# A nanobody against bacterial guanylate kinase

The binder in this study covered a surface of bacterial guanylate kinase assembled from several helices, short stretches of strand and the loops between them. The surface was largely polar, with basic and acidic side chains set among a few aromatic rings. The binder was a nanobody, whose three variable loops are called CDR1, CDR2 and CDR3.

Target sequence: MPENPSSLFIVLAGPAGSGKSTLCDRMVAEDPSFSRVVTTTTRPPRPGEVHGVHYHFFSPDEFERRVAAGEFLEWAQVHGKDRGRQYGTLAASVLDPIKAGRNLIMSVDVQGVESFRRAAQTNPLLARHMATVFIVVDHERLVARMRERAQDNEAEIAGRMKTAERELREAHKFDYRIQSRTRDEDFAALQAIIAQVRAKRG

Starting nanobody: QVQLVESGGGLVQAGGSLRLSCAASGFFIDDEYVAWYRQAPGKEREWVAAILSYGGTTKYADSVKGRFTISRDNAKNTVYLQMNSLKPEDTAVYYCYVDYGEDYWGQGTQVTVSA

Co-folded model of the target and the binder:
Amino acid sequence: MPENPSSLFIVLAGPAGSGKSTLCDRMVAEDPSFSRVVTTTTRPPRPGEVHGVHYHFFSPDEFERRVAAGEFLEWAQVHGKDRGRQYGTLAASVLDPIKAGRNLIMSVDVQGVESFRRAAQTNPLLARHMATVFIVVDHERLVARMRERAQDNEAEIAGRMKTAERELREAHKFDYRIQSRTRDEDFAALQAIIAQVRAKRG
Amino acid sequence: QVQLVESGGGLVQAGGSLRLSCAASGFFIDDEYVAWYRQAPGKEREWVAAILSYGGTTKYADSVKGRFTISRDNAKNTVYLQMNSLKPEDTAVYYCYVDYGEDYWGQGTQVTVSA
């Protein structure tokens, strides 16, 4: 199938509480040309989830077979505990919509983005269409959100801040950064980035 | 540590309303699959409503559709279940559920609907 040079695969990352999923949801809701990437999991569907819509639900054997066959762009076992908690992104789930002229958006953690970067080193189609975006939230706002929202003790807040600070140090590796403000401002910034990517690559 | 604490249960007459809350700590609920389940005496726990982890789509069991509304307030890290037009068959212990790499459950809050 012929590729569309203007198609984009937008990969959002940011610390927990950054609102990256909300931005993905809004982009899909407001622009019919964008779809959320349907990722793959080995856990069974929860009530309300539909195969092929929310996730591709594979058995652990099928998932692992496809990992061995090189069919995933990225994958991980969540928490390292059992085969029923594996997640990944099939190459077909990204590349087939891109070849069909769709735009894609997803949110992932920084480890998932690193896997996409590695895949792009050997996949020119992925490299051409992918743009990575990091949502930067300043330290004081993260601490305030943690105290108000999670109601954790100070030791738990400190631990989660260490994780968030490690993730924030990864921001320089991304193609673009959004300095988080309001939800409306963050969405406008995302739209501006998309326009920049298209102008630069066009 | 991840904790879920439900509140807002109680006794209410049929046709009445209650609002359940589930306060989460130890993680942000923004991106997570969150749900309410209920268990009547002598019955198995049954799913009531969920907010899916992608798209924020809400889903409801047929028995509560149109009467119950699940929502979340990210600023308060809290999930809600607004229950309207309550019926005696809604009597149960209501549990908050979150998938955060593992299954996490609250301790439950009792809802009793009198005829």
């Amino acid at each position: 199938m012929p590729e569309n040079p203007s198609s984009l695969f937008i990969v959002l990352a940011g610390p927990a509480g950054s609102g990256k999923s909300t931005l993905c949801d809004r982009m899909v809701a407001e622009d019919p040309s964008f779809s959320r990437v349907v990722t793959t999991t080995t856990r069974p569907p929860r009530p309300g989830e539909v195969h092929g819509v929310h996730y591709h639900f594979f058995s652990p054997d099928e998932f692992e077979r496809r990992v061995a066959a090189g069919e995933f762009l990225e994958w991980a076992q969540v928490h390292g505990k059992d085969r029923g908690r594996q997640y990944g992104t099939l190459a077909a789930s990204v590349l087939d919509p891109i070849k069909a002229g769709r735009n894609l958006i997803m949110s992932v953690d920084v480890q998932g983005v690193e896997s996409f970067r590695r895949a792009a080193q050997t996949n020119p189609l992925l490299a051409r269409h992918m743009a990575t975006v990091f949502i930067v939230v300043d330290h004081e706002r993260l601490v305030a959100r943690m105290r108000e929202r999670a109601q954790d003790n100070e030791a738990e807040i400190a631990g989660r801040m260490k994780t968030a600070e490690r993730e924030l140090r990864e921001a320089h590796k991304f193609d673009y950064r959004i300095q988080s403000r309001t939800r409306d401002e963050d969405f406008a910034a995302l739209q501006a980035i998309i326009a920049q990517v298209r102008a630069k690559r066009g | 540590q991840v904790q879920l604490v439900e509140s807002g249960g109680g006794l209410v007459q049929a046709g009445g309303s209650l609002r359940l809350s589930c306060a989460a700590s130890g993680f942000f609920i923004d991106d997570e699959y969150v749900a309410w389940y209920r268990q009547a005496p002598g019955k198995e726990r049954e799913w009531v409503a969920a907010i899916l982890s992608y798209g924020g789509t809400t889903k409801y069991a047929d028995s509560v559709k149109g009467r119950f509304t699940i929502s979340r307030d990210n600023a308060k890290n809290t999930v809600y279940l607004q229950m309207n037009s309550l019926k005696p068959e809604d009597t149960a212990v209501y549990y908050c559920y979150v998938d955060y790499g593992e299954d996490y459950w609250g301790q439950g809050t009792q809802v009793t609907v009198s005829a």

Residues are numbered sequentially along each chain rather than by an antibody scheme. Every structure and outcome here came from computation, not from an assay. In each round, a script made replacements in the running best, which was initially the starting nanobody.

## Round 1: A50V, Y100Q and G101I

Binder A50, in CDR2, grazed target P47, while Y100 and G101 in CDR3 lay lightly against the target around H79. With all three replaced, the modelled complex seemed far more loosely bound, and the starting design stayed. No reliable pose emerged, so the loss could not be traced to particular contacts.

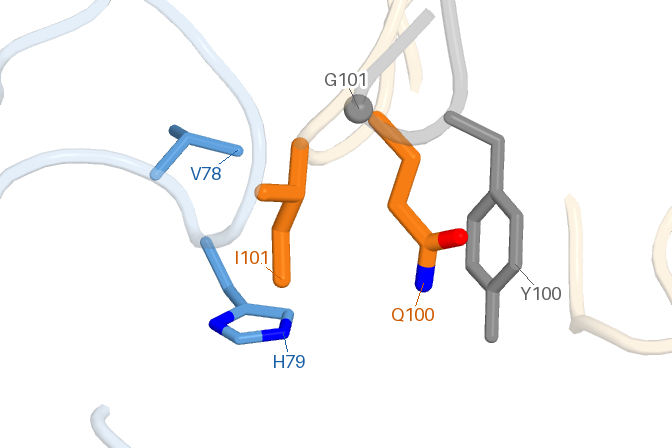
G101I and Y100Q near target V78 and H79, with old side chains in gray, new ones in orange and target residues in blue. In every panel, a dashed line is a polar contact in that particular model; the description keeps to bonds found in a majority of the models.

## Round 2: Y33W, L52I and Y54W

Binder Y33, in CDR1, rested on target R46 and E49 and hydrogen-bonded to the backbone of P47. In CDR2, L52 lay against target G48 and H54, and Y54 against R36, H54 and Y55. When the replacements went in, predicted affinity fell sharply, and they were discarded. The pose was uncertain; two larger rings and a shifted branch may have been too much to accommodate.

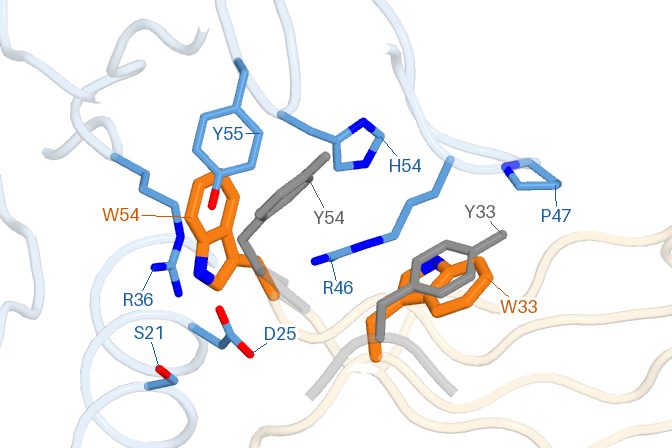
Y54W and Y33W among target R36, R46, P47, H54 and Y55.

## Round 3: F28R, Y33T and D103Y

Binder F28, in CDR1, nestled among target A16, G17, R145, M146 and R149. Y33 sat on target R46, and CDR3's D103 formed a salt bridge with target R85. The variant's predicted binding was severely impaired, with no dependable pose, and it was dropped. Adding a positive charge and removing a negative one beside arginines plausibly hurt, as might losing the ring at 33.

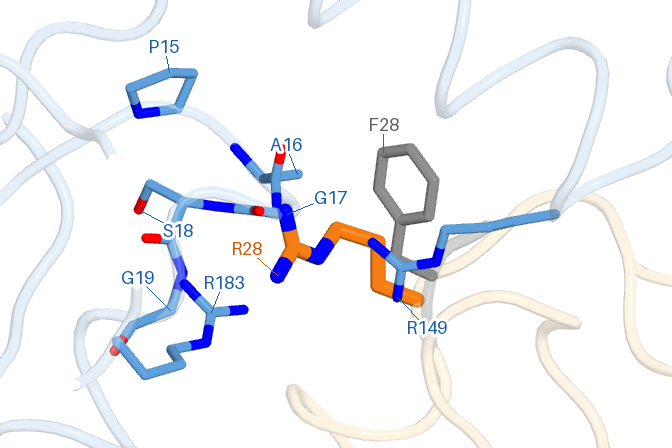
F28R, laid onto the earlier design's pose, near target A16, G17 and R149.

## Round 4: F28E, Y54F and E102D

Binder F28 lay beside target R149, Y54 covered target R36, H54 and Y55, and E102 in CDR3 paired with target K81. Bearing these replacements, the binder was predicted to bind more strongly and became the running best.

Binder E28 kept contact with target A16 and formed salt bridges to R149 and R160, while binder D30 lost its bridge to R149. F54 still rested on target R36 and Y55, but D102 only grazed R85. The binder's framework also gained contacts with target Q151. A carboxylate between two arginines was an attractive explanation, though no replacement was isolated.

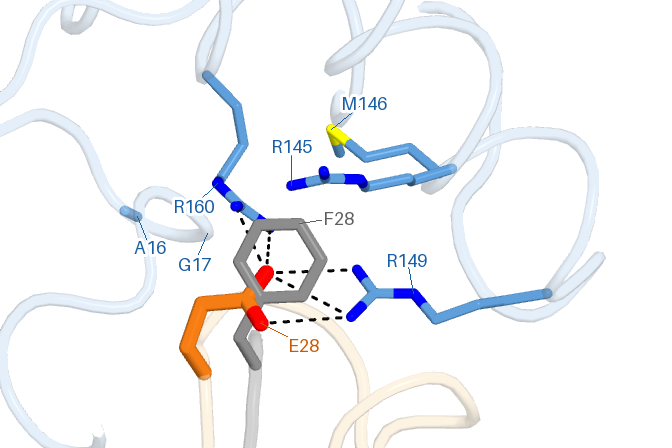
F28E among target A16, R145, R149 and R160.

## Round 5: D31F, Y33R and G101H

Binder D31, in CDR1, touched target S21 and hydrogen-bonded to S107, close to the like charge of D25. Y33 lay on target R46, and G101 skimmed V78, R85 and Y87. The replacements greatly weakened predicted binding and were not kept. No trustworthy pose was found, but an arginine facing target R46 and a ring among serines both looked chemically unfavorable.

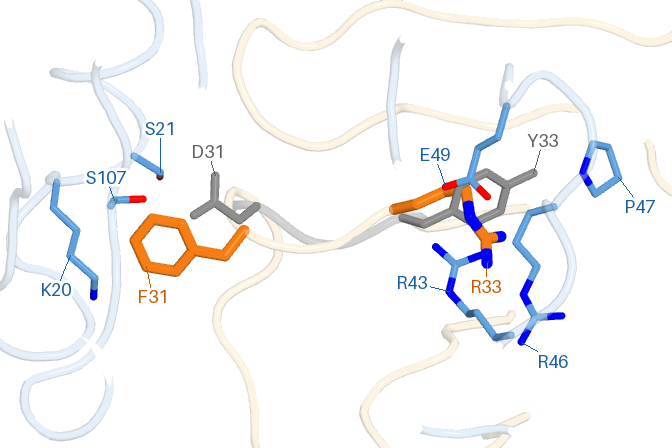
Y33R and D31F, laid onto the earlier design's pose, near target S21, R46, E49 and S107.

## Round 6: L52K, G55P and Y97N

Binder L52 contacted target G48 and H54, the backbone of G55 hydrogen-bonded to target D25, and CDR3's Y97 both stacked against and hydrogen-bonded to target R46. The replacements yielded a much looser binder in the prediction and were set aside. K52 retained only target H54, and N97 scarcely reached R46. P55 met target V53 and H54 but, lacking an amide hydrogen, could not donate a bond to D25. Any of these losses could have contributed.

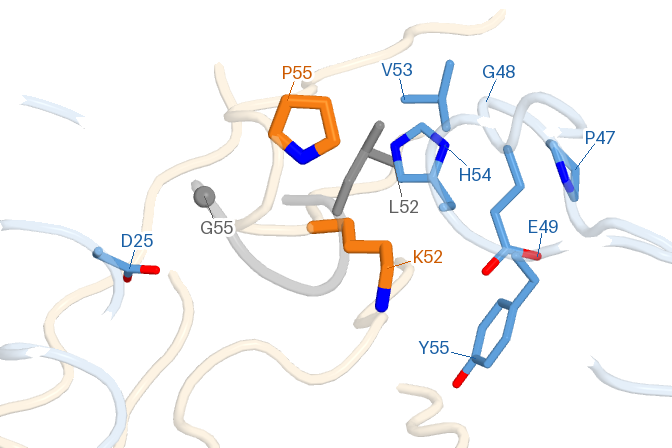
L52K and G55P near target D25, G48, V53 and H54.

## Round 7: A50M

Binder A50 made only glancing contact with target P47. With A50M, the modelled complex seemed more loosely bound, so alanine stayed. Methionine reached target G48, but binder L52 lost that contact and F54 lost target Y55. The longer side chain apparently displaced useful packing.

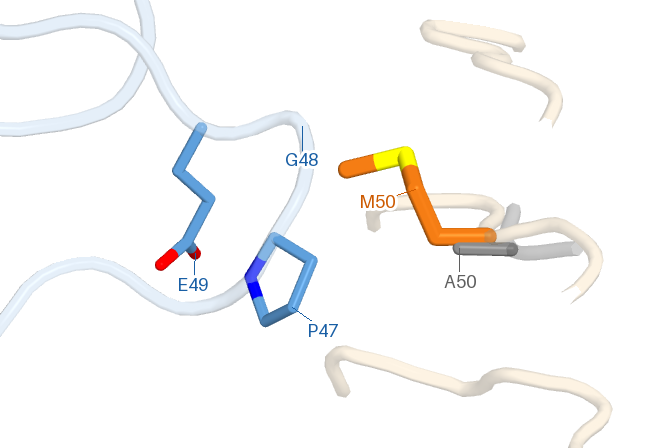
A50M beside target P47, G48 and E49.

## Round 8: D30R, F54Y and Y97N

Binder D30, in CDR1, hydrogen-bonded to target S21, F54 lay on target R36 and Y55, and Y97 held target R46. Predicted affinity fell steeply with these replacements, and none was retained. R30 gained a salt bridge to target D25, and Y54 touched R36 and H54. N97 kept the hydrogen bond to target R46 but not the packing, while the binder's G55 and D103 lost their links to target D25 and R85. Y97N had now appeared in two large losses, though never alone.

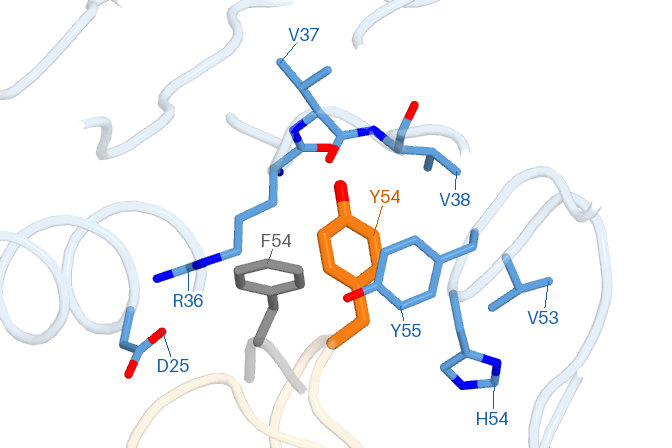
F54Y near target D25, R36, H54 and Y55.

## Round 9: L52G, G101L and D102E

Binder L52 rested on target G48 and H54, while G101 and D102 made only faint contacts around target R85. The variant's computed binding was impaired, leaving the running best in place. L101 packed against target V78 and made a backbone hydrogen bond to R85, and E102 paired with K81. G52, however, hardly met target H54, and binder G55 lost its bond to target D25. The CDR2 losses may have outweighed the CDR3 gains.

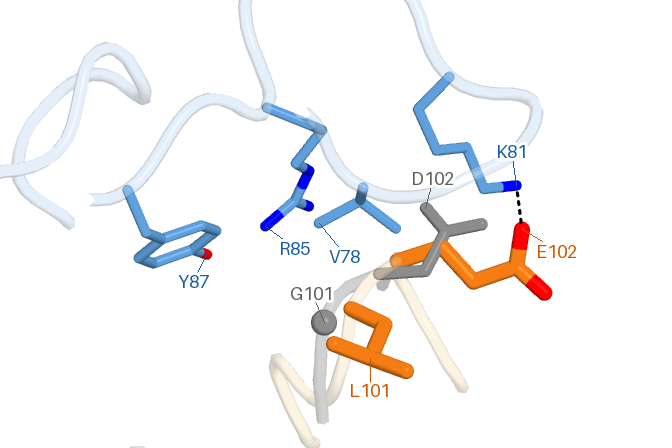
G101L and D102E near target V78, K81, R85 and Y87.

## Round 10: G101E

Binder G101 lay just within reach of target V78, R85 and Y87. Bearing G101E, the binder was expected to bind more strongly, and it became the running best. Glutamate packed against target V78 without forming a salt bridge. Leucine had reached V78 too, in a losing combination, so packing may not have been the whole reason; negative charge near target K81 and R85 might also have helped.

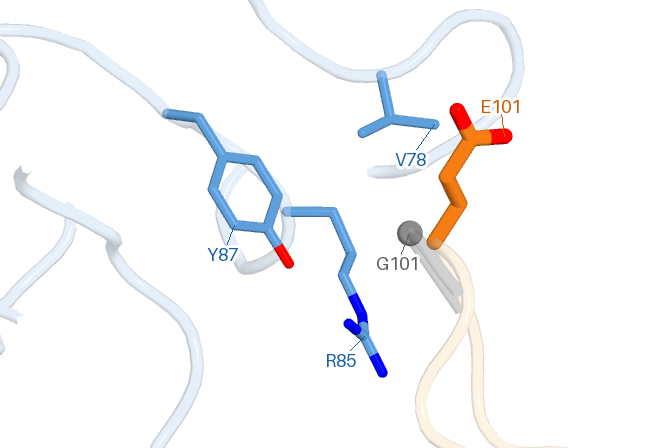
G101E beside target V78, R85 and Y87.

## Round 11: Y33W

Binder Y33 covered target R46 and E49 and bonded to the P47 backbone. Y33W weakened predicted binding and was rejected. Tryptophan preserved those contacts and added packing on target P47, but binder Y97 lost its hold on target R46, and D99 no longer packed against target R43. The larger ring seemed to fit at its neighbors' expense.

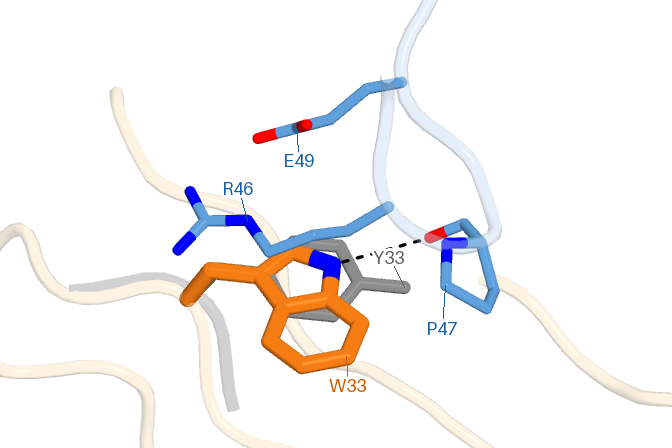
Y33W against target R46, P47 and E49.

## Round 12: E32Q, V34M and S53I

Binder E32 and V34, in CDR1, had no steady target contact, and CDR2's S53 brushed target E49 and H54. The replacements yielded a tighter binder in the prediction, and all three entered the running best. I53 packed against target H54 and Y55, while binder F54 lost its Y55 contact. Q32 and M34 still made no consistent contact. Isoleucine against two rings was the most visible explanation, but indirect effects of the other two remained possible.

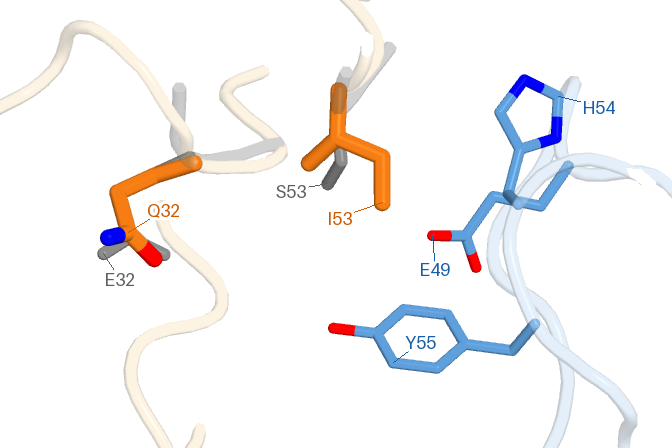
S53I and E32Q, with target E49, H54 and Y55.

## Round 13: E28F, I53P and D102E

Binder E28 bridged target R149 and R160, I53 lay on target H54 and Y55, and D102 by now paired with target K81. With these replaced, the modelled complex seemed more loosely bound, and the variant was dropped. F28 packed broadly but could not form salt bridges, P53 made only marginal contacts, and E102 kept target K81. The changes at 28 and 53 were the likelier causes.

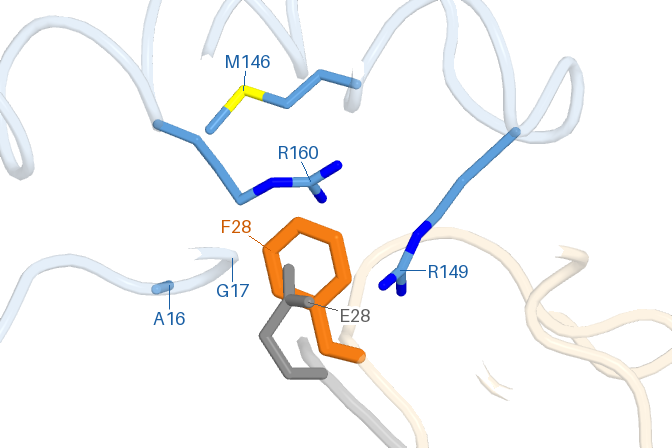
E28F among target A16, G17, M146, R149 and R160.

## Round 14: D102E

Binder D102 packed against target K81 and formed a salt bridge with it. When D102E went in alone, predicted affinity held, and aspartate was kept. Glutamate made the same contacts, and binder E101 added a backbone hydrogen bond to target R85. Either acid apparently suited the flexible lysine, which pointed to the other replacements as the cause of the losses in rounds 9 and 13.

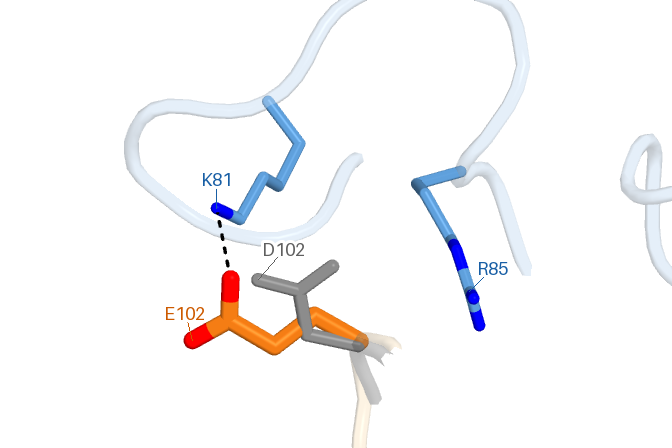
D102E beside target K81 and R85.

## Round 15: Y33G, E101S and D102N

Binder Y33 covered target R46, P47 and E49, E101 touched target V78, and D102 paired with target K81. The variant's predicted binding was heavily impaired, and it went no further. It had no credible pose, probably because a central ring and two negative charges had been removed together.

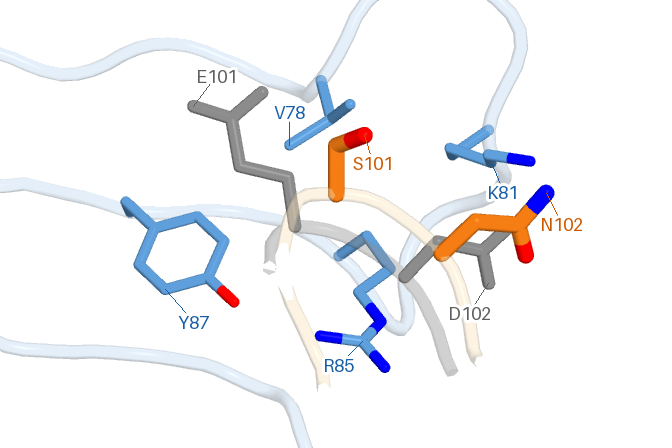
E101S and D102N, laid onto the earlier design's pose, near target V78, K81, R85 and Y87.

## Round 16: E28W, L52H and F54S

Binder E28 paired with target R149 and R160, L52 contacted target G48 and H54, and F54 covered target R36 and H54. Bearing the replacements, the binder was predicted to bind far less strongly and was discarded. W28 packed against both arginines without salt bridges, H52 traded target G48 for E49, and S54 scarcely reached R36. Binder I53 also lost target H54. Lost charge pairing and poorer CDR2 packing could both have mattered.

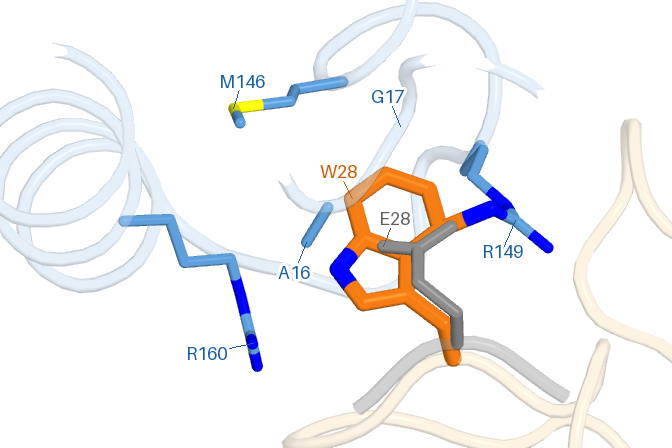
E28W among target A16, M146, R149 and R160.

## Round 17: F54E

Binder F54 rested on target R36 and H54. F54E weakened predicted binding, so phenylalanine stayed. Glutamate made only slight contact with target R36, V53 and H54, and binder G55 lost its bond to target D25. This arginine seemed better served by a ring than by an opposite charge, perhaps because the acidic D25 lay nearby.

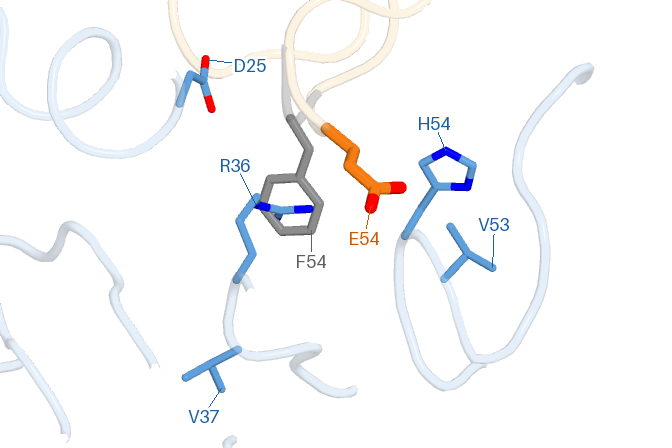
F54E near target D25, R36, V53 and H54.

## Round 18: A50T

Binder A50 again lay lightly against target P47. A50T yielded a binder predicted to be about equivalent to the running best, which was retained. Threonine also just grazed target P47. Binder L52 gained contact with target E49, while framework K76 and T78 lost hydrogen bonds to target Q151. The site apparently tolerated a small increase in size.

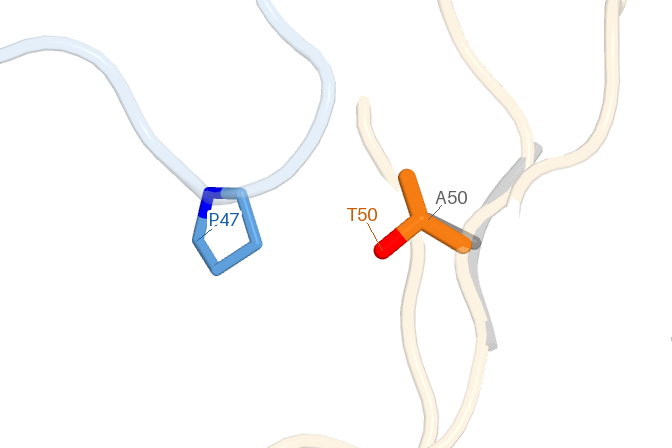
A50T beside target P47.

## What this target wants from a binder

The best design overall was the running best from round 12, carrying F28E, E32Q, V34M, S53I, Y54F, G101E and E102D. Its interface was confidently modelled, and its predicted binding was far stronger than that of the starting nanobody.

Final nanobody: QVQLVESGGGLVQAGGSLRLSCAASGFEIDDQYMAWYRQAPGKEREWVAAILIFGGTTKYADSVKGRFTISRDNAKNTVYLQMNSLKPEDTAVYYCYVDYEDDYWGQGTQVTVSA

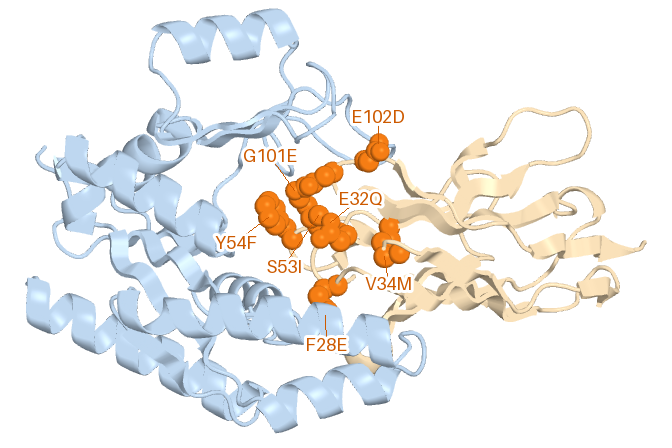
The whole final complex, with the target in pale blue, the binder in pale orange and side chains that differ from the start as orange spheres.

The predictions favored acids facing the target's basic patches. Binder E28 paired with target R149 and R160, while D99, D102 and D103 together engaged target R43, R46, K81 and R85. Either acid served at 102, and glutamate at 101, against target V78, was the only gain isolated to one replacement.

They also favored close packing. Binder Y33 and Y97 held target R46, and L52, I53 and F54 covered target G48, H54, Y55 and R36, with G55 bonding to target D25. Much of this evidence came from combined replacements, and the acid at 99 was never varied.

The clearest things to avoid, on these predictions, were tryptophan at binder position 33, a long side chain at 50 and glutamate in place of the ring at 54. Combinations that removed the tyrosines at 33 or 97, or the acids of CDR3, also fared poorly. A new contact was of little use when it cost neighboring residues their own.